# Side-chain changes in an antibody Fv directed at bacterial acylphosphatase

A loop aspartate, its negative charge only a few residues from a positive arginine, is the most distinctive residue of this site on a bacterial acylphosphatase. Nearby lie a leucine-rich strand and a helix that mixes polar and nonpolar side chains. All structures and binding effects described here are computed, and would have to be confirmed by experiment.

Target sequence: MQGAVLIEARRIRVTGRVQGVGFRYFSCEQARRQGLLGWVQNEPDGAVTGWLQGNTEAVQRMLLWLEQGPDAARVLLLEVETCELDPGLQGFDIRR

Starting Fv: VH: EVQLVQSGAEVKKPGASVKVSCKASGYASPFPRMYWVRQAPGQGLEWIGEINPQSSYTNFNEKFKSRATLTVDTSTSTAYLELSSLRSEDTAVYYCARGISPAYWGQGTLVTVSS VL: DIQMTQSPSSLSASVGDRVTITCKASQNIDSFLAWFQQKPGKAPKGLIRSANSLQSGVPSRFSGSGSGTDFTLTISSLQPEDFATYYCQQAYSDPLTFGQGTKVEIK

In silico complex, binder last:
Amino acid sequence: MQGAVLIEARRIRVTGRVQGVGFRYFSCEQARRQGLLGWVQNEPDGAVTGWLQGNTEAVQRMLLWLEQGPDAARVLLLEVETCELDPGLQGFDIRR
Amino acid sequence: EVQLVQSGAEVKKPGASVKVSCKASGYASPFPRMYWVRQAPGQGLEWIGEINPQSSYTNFNEKFKSRATLTVDTSTSTAYLELSSLRSEDTAVYYCARGISPAYWGQGTLVTVSS
Amino acid sequence: DIQMTQSPSSLSASVGDRVTITCKASQNIDSFLAWFQQKPGKAPKGLIRSANSLQSGVPSRFSGSGSGTDFTLTISSLQPEDFATYYCQQAYSDPLTFGQGTKVEIK
Repeated sequence: MQGAVLIEARRIRVTGRVQGVGFRYFSCEQARRQGLLGWVQNEPDGAVTGWLQGNTEAVQRMLLWLEQGPDAARVLLLEVETCELDPGLQGFDIRR
Repeated sequence: EVQLVQSGAEVKKPGASVKVSCKASGYASPFPRMYWVRQAPGQGLEWIGEINPQSSYTNFNEKFKSRATLTVDTSTSTAYLELSSLRSEDTAVYYCARGISPAYWGQGTLVTVSS
Repeated sequence: DIQMTQSPSSLSASVGDRVTITCKASQNIDSFLAWFQQKPGKAPKGLIRSANSLQSGVPSRFSGSGSGTDFTLTISSLQPEDFATYYCQQAYSDPLTFGQGTKVEIK
């Protein structure tokens, strides 16, 4: 018997060399493997932003992965904000 | 909280090799990307390289590429730096660190190379 | 390689002083700059990342500014525990490189 599964949502912003290095592709792949809902997108200023929604353990594993990024990335800063759940999410997508 | 504990000081002769360990503890996530830096006595800091244990990706400062090997044992959460063909100018404190902008580093391992 | 040049190499200051340390990169590094503090016999400790983002647990008297090639670390009111050597580091391109250090000494 497992305990209760907690669901949370987080807004993220990743700063560094994170565009043009496969960051959104590998982030999306990782998030889908963790069963997360949400999205990632490039920003005009070079950052990547996104939304992570799912069980607390999966969100935490994804946040730890995002601090490192794929091999070609250089993540300088990961900013995280707790958010209200978005009931309209159906999967995990790359935006833009 | 993650802690990085390094192996003890070493004394080596020129031409020998040294292997420094860095054990990560206090975390519940995959073993993180690790960086190695050294500091010669009275000198500044010098980046040696990095390893991503999940992909086995390594990336080196070209200065060390021919003599340095970075490895990881994920079962013990331990990273290793091996430096071969040691010279007296390799005398330094060797540090491991977690991530590219680390808040904390391992305590350092003094490696002394002398005849 | 990107050369990082700090100024001054050393300075003497009193408790309560405002201290500024500059770091110049030999080429544009955007905001890919970190500041570290190192006390004698100790490992470096992170203060600031991404030029101006304060690390957790670092006192608010520390601040960073700049982008491109010119960066500044400021200590608004120097405390006894702030006497140390300070290093900047660029993370824009390989190899990662550090400034030569700025030693802050008690006057």

Numbering runs sequentially along each chain and follows no antibody scheme. Antibody residues are marked heavy or light, and all others belong to the target.

In the starting model, heavy Arg33 hydrogen-bonds to Gln68 and the Gly69–Asp71 loop. Heavy Asn52 and Ser55 hydrogen-bond to Asp71, and heavy Tyr57 rests against it. Heavy Glu50 and light Asp94 form salt bridges with Arg74, while light Phe32, Arg49, Ser50 and Ser53 cover the strand surface around Leu76 and Leu77. Each design is built on and compared with the reference, the best design up to that point, which is initially the starting Fv.

## 1. Heavy F31L

Heavy F31L, in CDR-H1, scores level with the reference and is not retained. The phenylalanine has no stable contact with the target, and the leucine only grazes Gln68, so little appears to be at stake in this exchange of hydrophobic side chains.

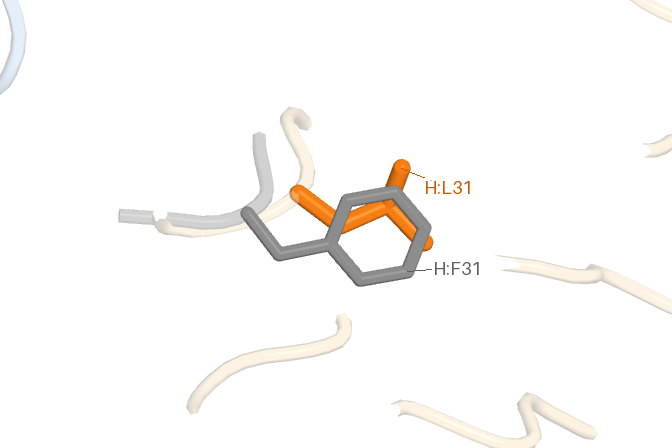
Heavy F31L has no target residue near enough to draw; close-ups show the old side chain in gray, the new in orange and target residues in blue. The close-ups each come from a single predicted structure, whose polar contacts are dashed; some don't hold up in repeat predictions, and the text doesn't count them.

## 2. Light S31T

The CDR-L1 change light S31T is computed to be neutral. A faint contact with Leu76 gives way to an equally faint one with Thr15, suggesting that the added methyl group finds little to engage. Serine stays.

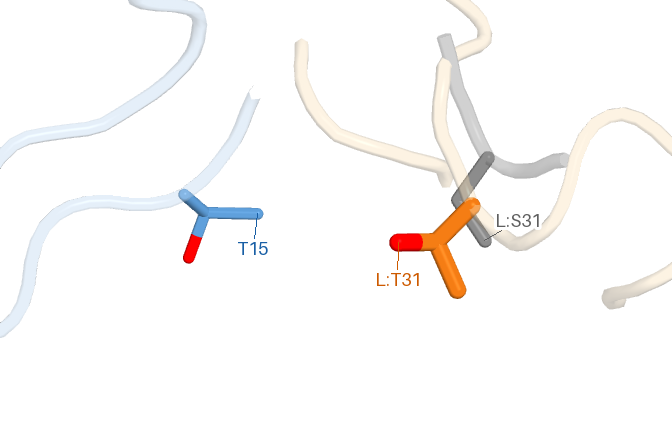
Light S31T is shown with target Thr15.

## 3. Heavy Y57H

Heavy Y57H, in CDR-H2, is predicted to leave binding about the same and is not adopted. Histidine lies against Asp71 as tyrosine does, so a smaller flat ring seems sufficient. Elsewhere, heavy Ile100 gains packing on Val75, and heavy Arg33 loses its hydrogen bond to the Asp71 backbone.

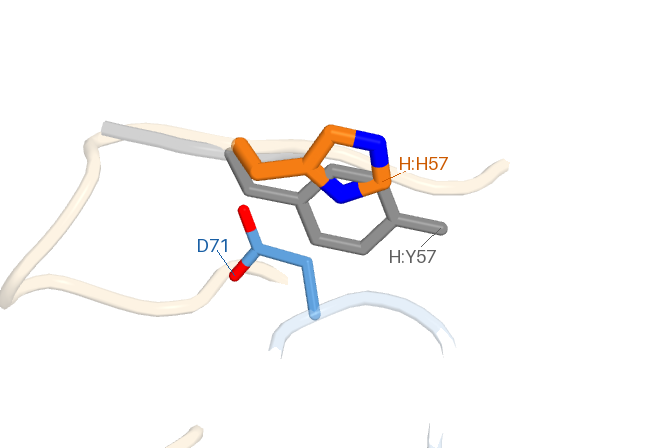
Heavy Y57H is shown with target Asp71.

## 4. Light F32T

With light F32T in CDR-L1, the design scores about the same as the reference, which keeps its phenylalanine. The ring covers Gly16, Arg17 and Leu76, whereas the shorter threonine misses Arg17. Light Arg49 also loses its packing on Leu77, but light Ser50 gains a hydrogen bond to Thr15 that may offset these losses.

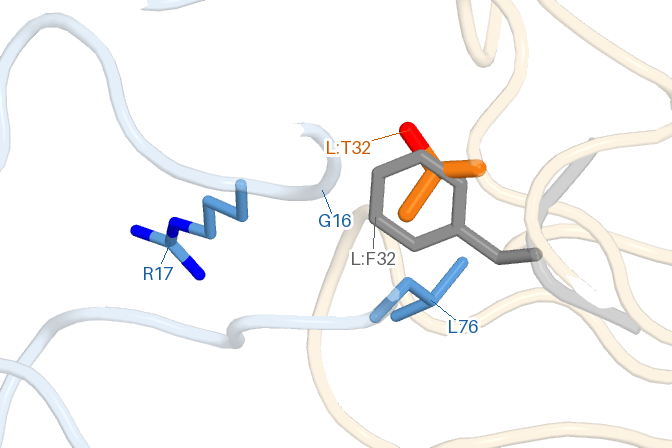
Light F32T is shown with target Gly16, Arg17 and Leu76.

## 5. Light A91S

Light A91S, in CDR-L3, is predicted to improve binding, and this design becomes the reference. Serine, like alanine, only brushes Arg74 and Leu76. The differences arise at other residues: heavy Tyr35 gains a hydrogen bond to Arg74, and light Ser50 packs against Leu76. The added hydroxyl may therefore act indirectly, by adjusting how its neighbors meet the strand.

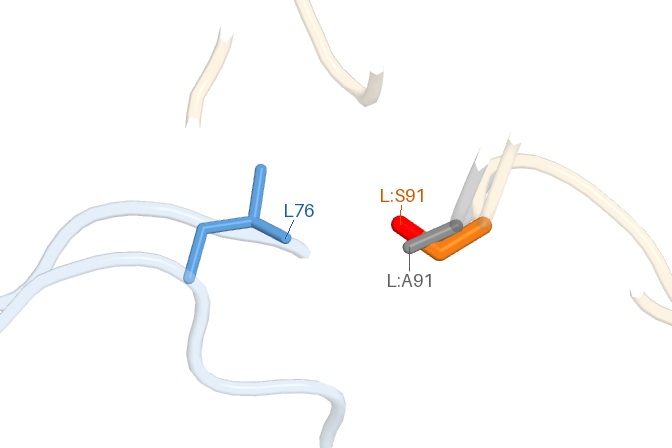
Light A91S is shown with target Leu76.

## 6. Heavy N52R

The CDR-H2 change heavy N52R is computed to be unfavorable and is dropped. Asparagine hydrogen-bonds to Asp71. Arginine packs against that residue, forms a salt bridge with it and bonds to the backbone of Pro70, Asp71 and Ala73. However, heavy Arg33 loses both its packing on Asp71 and its bond to that residue's backbone. A second long, positive side chain probably competes with the one already holding the loop.

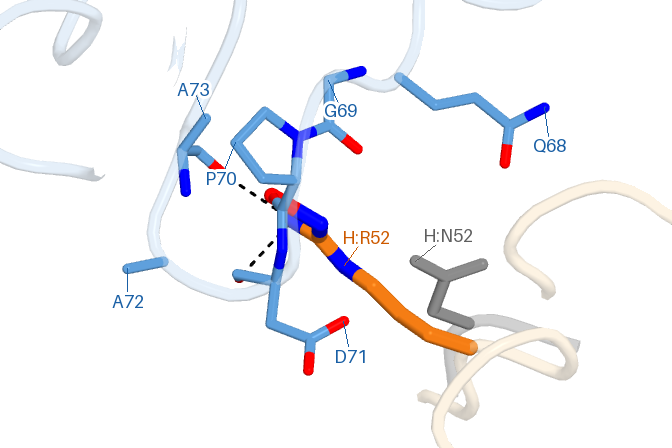
Heavy N52R is shown with the target segment from Gln68 to Ala73, including Asp71.

## 7. Heavy F31L/P32F/P102M

Heavy F31L/P32F/P102M, spanning CDR-H1 and CDR-H3, scores above the reference and replaces it. Heavy Pro32 only skims Gln68, but Phe32 packs against both Leu64 and Gln68 on the target helix. Position 31 moves from a marginal contact with Gln68 to a hydrogen bond involving the backbone. Neither residue at 102 makes a lasting contact, and the bond from heavy Tyr35 to Arg74 disappears.

Covering a helix leucine with an aromatic ring is a plausible source of the gain, especially as F31L alone is neutral in design 1. Neither proline replacement is tested separately, however, so the credit belongs to the combination.

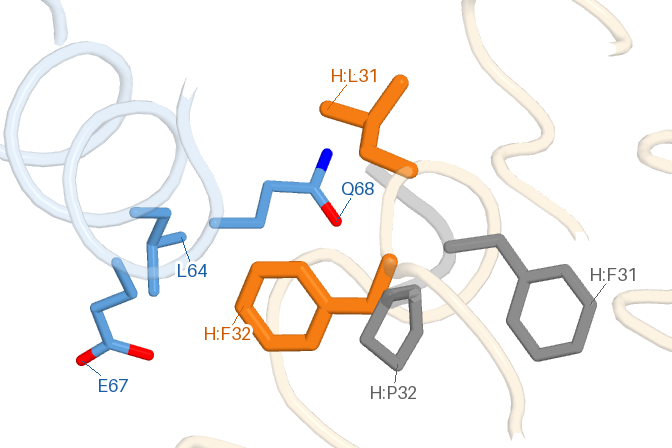
Heavy F31L/P32F is shown with target Leu64, Glu67 and Gln68.

## 8. Heavy A28F

Heavy A28F, in CDR-H1, is computed to be favorable and is carried forward in the new reference. Alanine has no consistent contact with the target, while phenylalanine just reaches Arg61 on the helix. The larger side chain may cover some of the interface rim, but so light a contact does not fully explain the result.

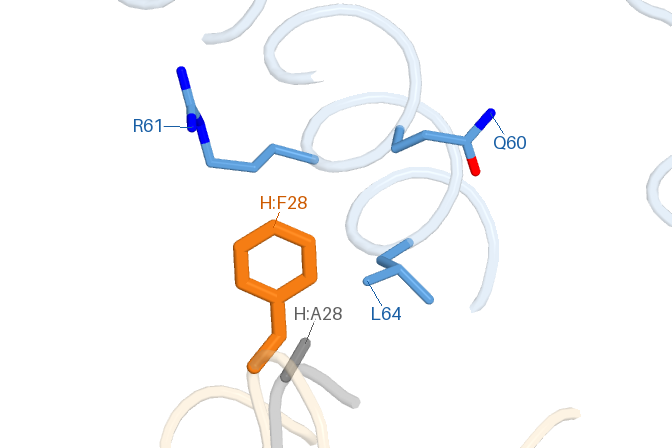
Heavy A28F is shown with target Gln60, Arg61 and Leu64.

## 9. Light F32L

Light F32L is predicted to impair binding severely and is rejected. Leucine keeps the CDR-L1 contacts with Gly16 and Leu76 but not Arg17. Light Arg49 loses packing on Leu77, and light Ser50 on Leu76. In return, light Ser91 packs on Leu76, heavy Ser101 bonds to the Leu76 backbone, heavy Leu31 shows a backbone bond with Gln68, and heavy Arg33 no longer sits near the like-charged Arg74.

Threonine also gives up Arg17 in design 4, without penalty on an earlier reference. The contacts thus offer no clear account of so large a drop.

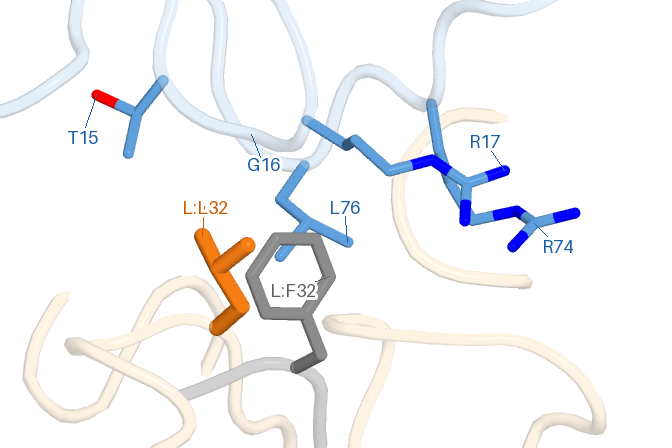
Light F32L is shown with target Thr15, Gly16, Arg17, Arg74 and Leu76.

## 10. Heavy S55G

Heavy S55G, in CDR-H2, scores far below the reference, so serine is kept. Its hydrogen bond to Asp71 is lost, and glycine hardly meets that residue. A hydroxyl is a good donor for a carboxylate, and its removal likely accounts for the penalty, perhaps together with added loop flexibility.

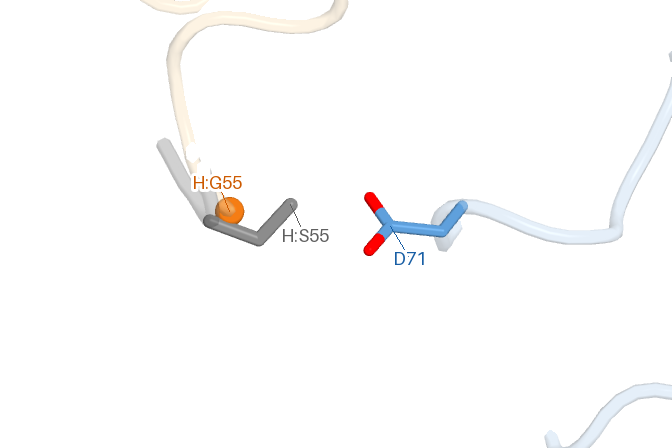
Heavy S55G is shown with target Asp71.

## 11. Light D94R

The CDR-L3 change light D94R is computed to be strongly unfavorable and is discarded. Aspartate forms a salt bridge with Arg74. The arginine design cannot be placed reliably on the target, leaving its contacts uncertain. Repulsion between positive charges, where there had been attraction, is a reasonable inference.

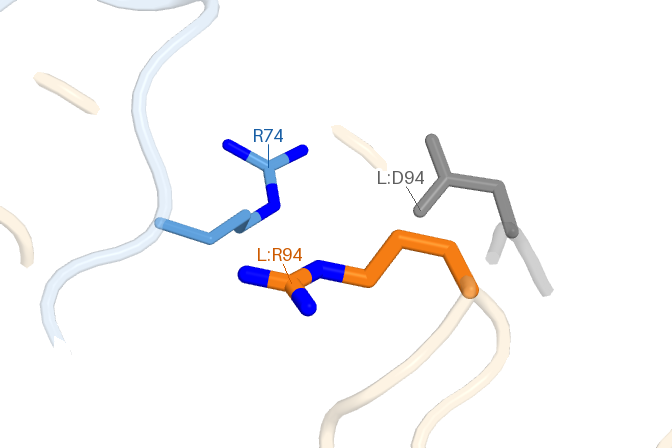
Light D94R is shown with target Arg74.

## 12. Light F32Y/S50D/S53G

Light F32Y/S50D/S53G, across CDR-L1 and CDR-L2, falls far below the reference and is not kept. Tyr32 packs on Gly16 and Leu76 and bonds to the Gly16 backbone, but loses Arg17. Where Ser50 packs on Leu76 and Leu77, aspartate only skirts them and Thr15. Gly53 gives up the serine's contact with Leu77. Heavy Gln54 also loses a hydrogen bond to Trp65, while heavy Arg33 is relieved of its proximity to Arg74.

A carboxylate and a missing side chain both seem poorly suited to a leucine surface, although the separate effects are unresolved.

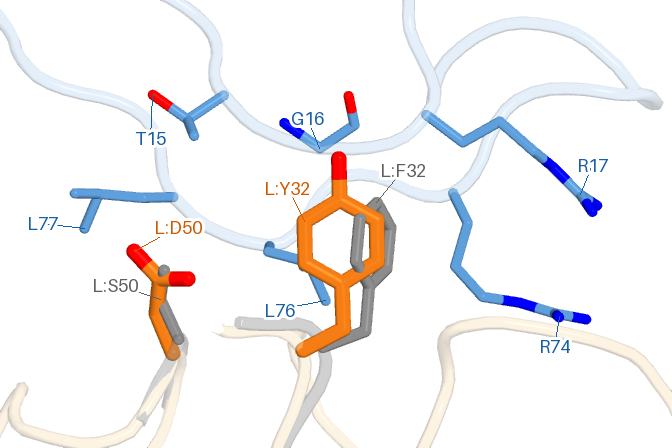
Light F32Y/S50D is shown with target Thr15, Gly16, Arg17, Arg74, Leu76 and Leu77.

## 13. Light S93N

Light S93N, in CDR-L3, makes no appreciable difference to predicted binding, and the reference stands. Both polar side chains make only glancing contact with Arg17, consistent with a peripheral position.

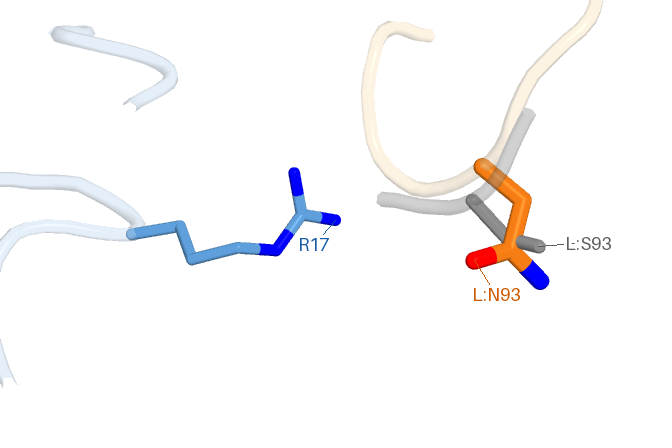
Light S93N is shown with target Arg17.

## 14. Light R49L/Y92N/L96F

Combining a framework change with two in CDR-L3, light R49L/Y92N/L96F is predicted to impair binding and is set aside. Arg49 packs on Leu77, whereas leucine only brushes Leu76 and Leu77. Asn92 preserves the tyrosine's backbone bond with Arg17 and adds a further hydrogen bond to it. Phe96 packs on Arg74 as leucine does, and heavy Ile100 gains Leu77.

The shorter side chain at 49 may cover the strand less well despite being more hydrophobic, but no change can be singled out.

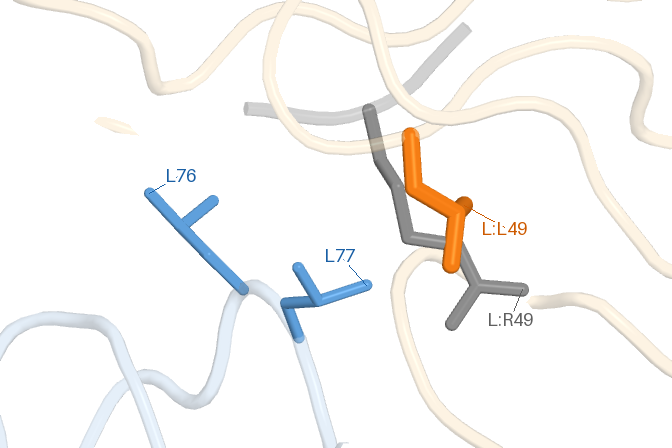
Light R49L is shown with target Leu76 and Leu77.

## 15. Heavy Y57I

Heavy Y57I scores below the reference, which retains tyrosine in CDR-H2. Isoleucine still packs on Asp71, but heavy Arg33 no longer does, and light Ser91 gains packing on Arg74. Given the neutral histidine of design 3, a flat ring with polar character may suit this charged loop better than a branched aliphatic group.

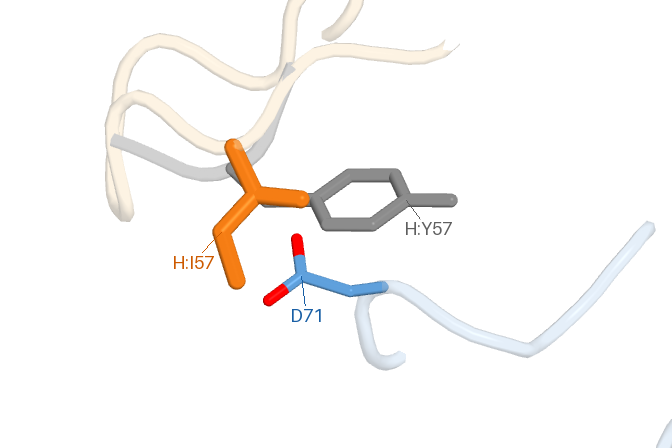
Heavy Y57I is shown with target Asp71.

## 16. Heavy S55H

Heavy S55H is computed to be unfavorable, though less so than glycine, and is not adopted. The serine's hydrogen bond to Asp71 is replaced by a marginal contact. Histidine can donate hydrogen bonds, but its bulkier ring apparently cannot present a donor where the short serine does.

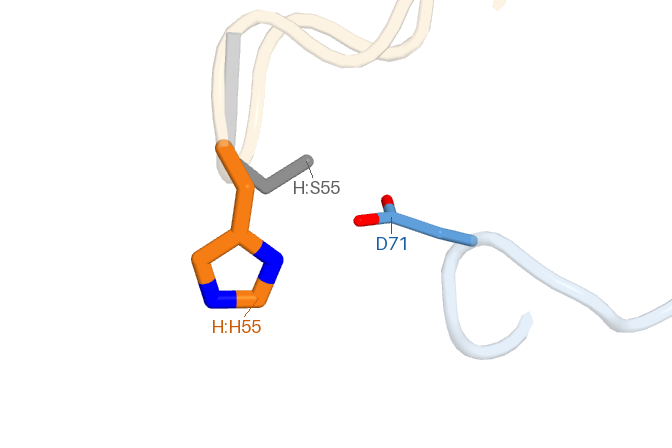
Heavy S55H is shown with target Asp71.

## 17. Heavy S55T

For heavy S55T, predicted binding is essentially unchanged, and serine remains. Threonine keeps the hydrogen bond to Asp71 and adds packing against it. Alongside glycine and histidine, this points to a short hydroxyl side chain as the useful feature, with the methyl group merely tolerated.

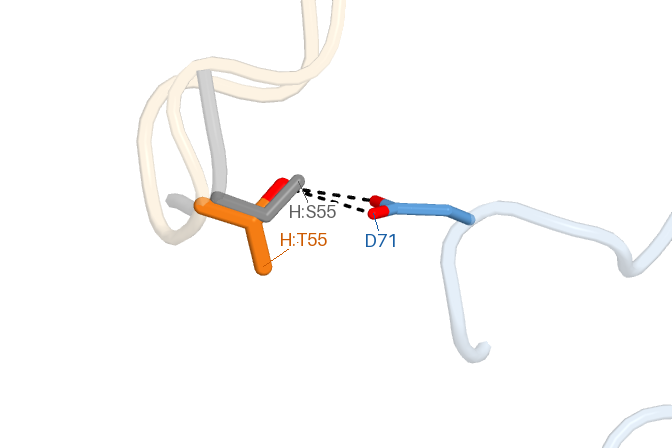
Heavy S55T is shown with target Asp71.

## 18. Light R49D/S53N/D94Y

Light R49D/S53N/D94Y, in the framework, CDR-L2 and CDR-L3, is predicted to impair binding greatly and is rejected. Asp49 only grazes Leu76 and Leu77, Asn53 maintains packing on Leu77, and Tyr94 reduces the Arg74 salt bridge to a hydrogen bond. Packing is also lost between heavy Arg33 and Asp71, light Ser50 and Leu77, and light Leu96 and Arg74.

Heavy Tyr35 gains a bond to Arg74, light Phe32 packs on it, and heavy Ile100 reaches Leu77, evidently without compensating. The lost charge pair fits design 11, but an acid beside the leucines could contribute too.

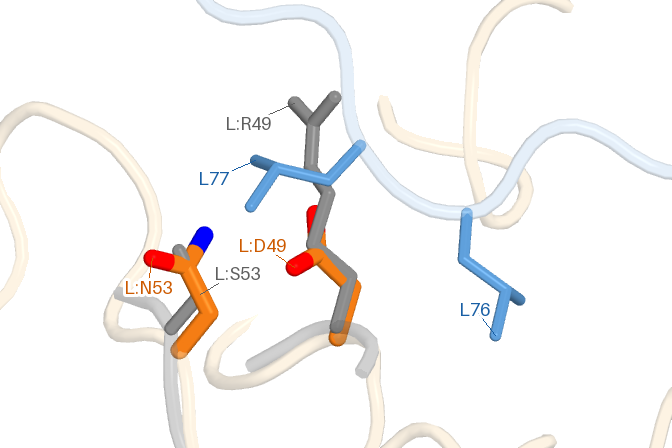
Light R49D/S53N is shown with target Leu76 and Leu77.

## The resulting Fv

The best design overall is design 8, which carries heavy A28F/F31L/P32F/P102M and light A91S. It scores far above the starting Fv, and its interface is modelled with confidence. Along the helical side of the site, heavy Phe32 covers Leu64 and Gln68, heavy Tyr27 hydrogen-bonds to Glu57, and heavy Gln54 bonds to Trp65 and Gln68.

Final Fv: VH: EVQLVQSGAEVKKPGASVKVSCKASGYFSPLFRMYWVRQAPGQGLEWIGEINPQSSYTNFNEKFKSRATLTVDTSTSTAYLELSSLRSEDTAVYYCARGISMAYWGQGTLVTVSS VL: DIQMTQSPSSLSASVGDRVTITCKASQNIDSFLAWFQQKPGKAPKGLIRSANSLQSGVPSRFSGSGSGTDFTLTISSLQPEDFATYYCQQSYSDPLTFGQGTKVEIK

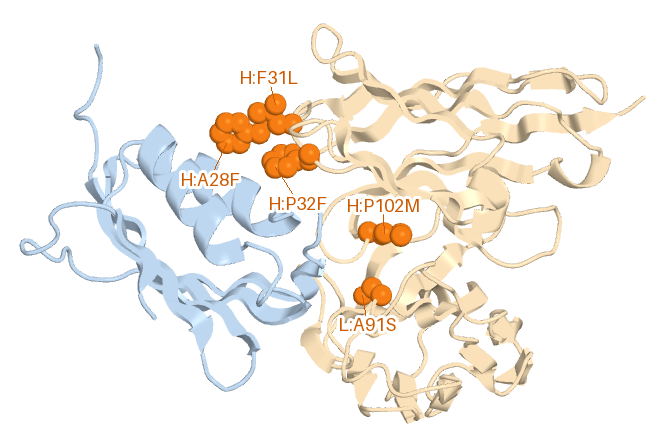
The final complex shows the target in pale blue, the Fv in pale orange and side chains that differ from the start as orange spheres.

## What the predictions favor

At Asp71, the predictions favor compact hydrogen-bond donors, with asparagine at heavy 52 and serine or threonine at heavy 55. A ring at heavy 57, tyrosine or histidine, lies alongside, and heavy Arg33 holds the loop backbone. A second arginine at 52, glycine or histidine at 55, and isoleucine at 57 are disfavored.

Arg74 is met by the acidic heavy Glu50 and light Asp94, with packing from light Leu96. Both designs that remove the charge at light 94 score far lower, although only the reversal to arginine is tested alone.

Around Leu76 and Leu77, the models favor preserving the packing of heavy Ile100 and light Phe32, Arg49, Ser50 and Ser53, with serine at light 91. Leucine at light 32 is best avoided, as are the tested combinations that place aspartate at light 49 or 50.

On the helix, predicted gains accompany aromatic side chains in CDR-H1: heavy Phe28 near Arg61 and, as part of a combined change, heavy Phe32 over Leu64 and Gln68. Peripheral light positions 31 and 93 accept conservative polar changes with no computed benefit.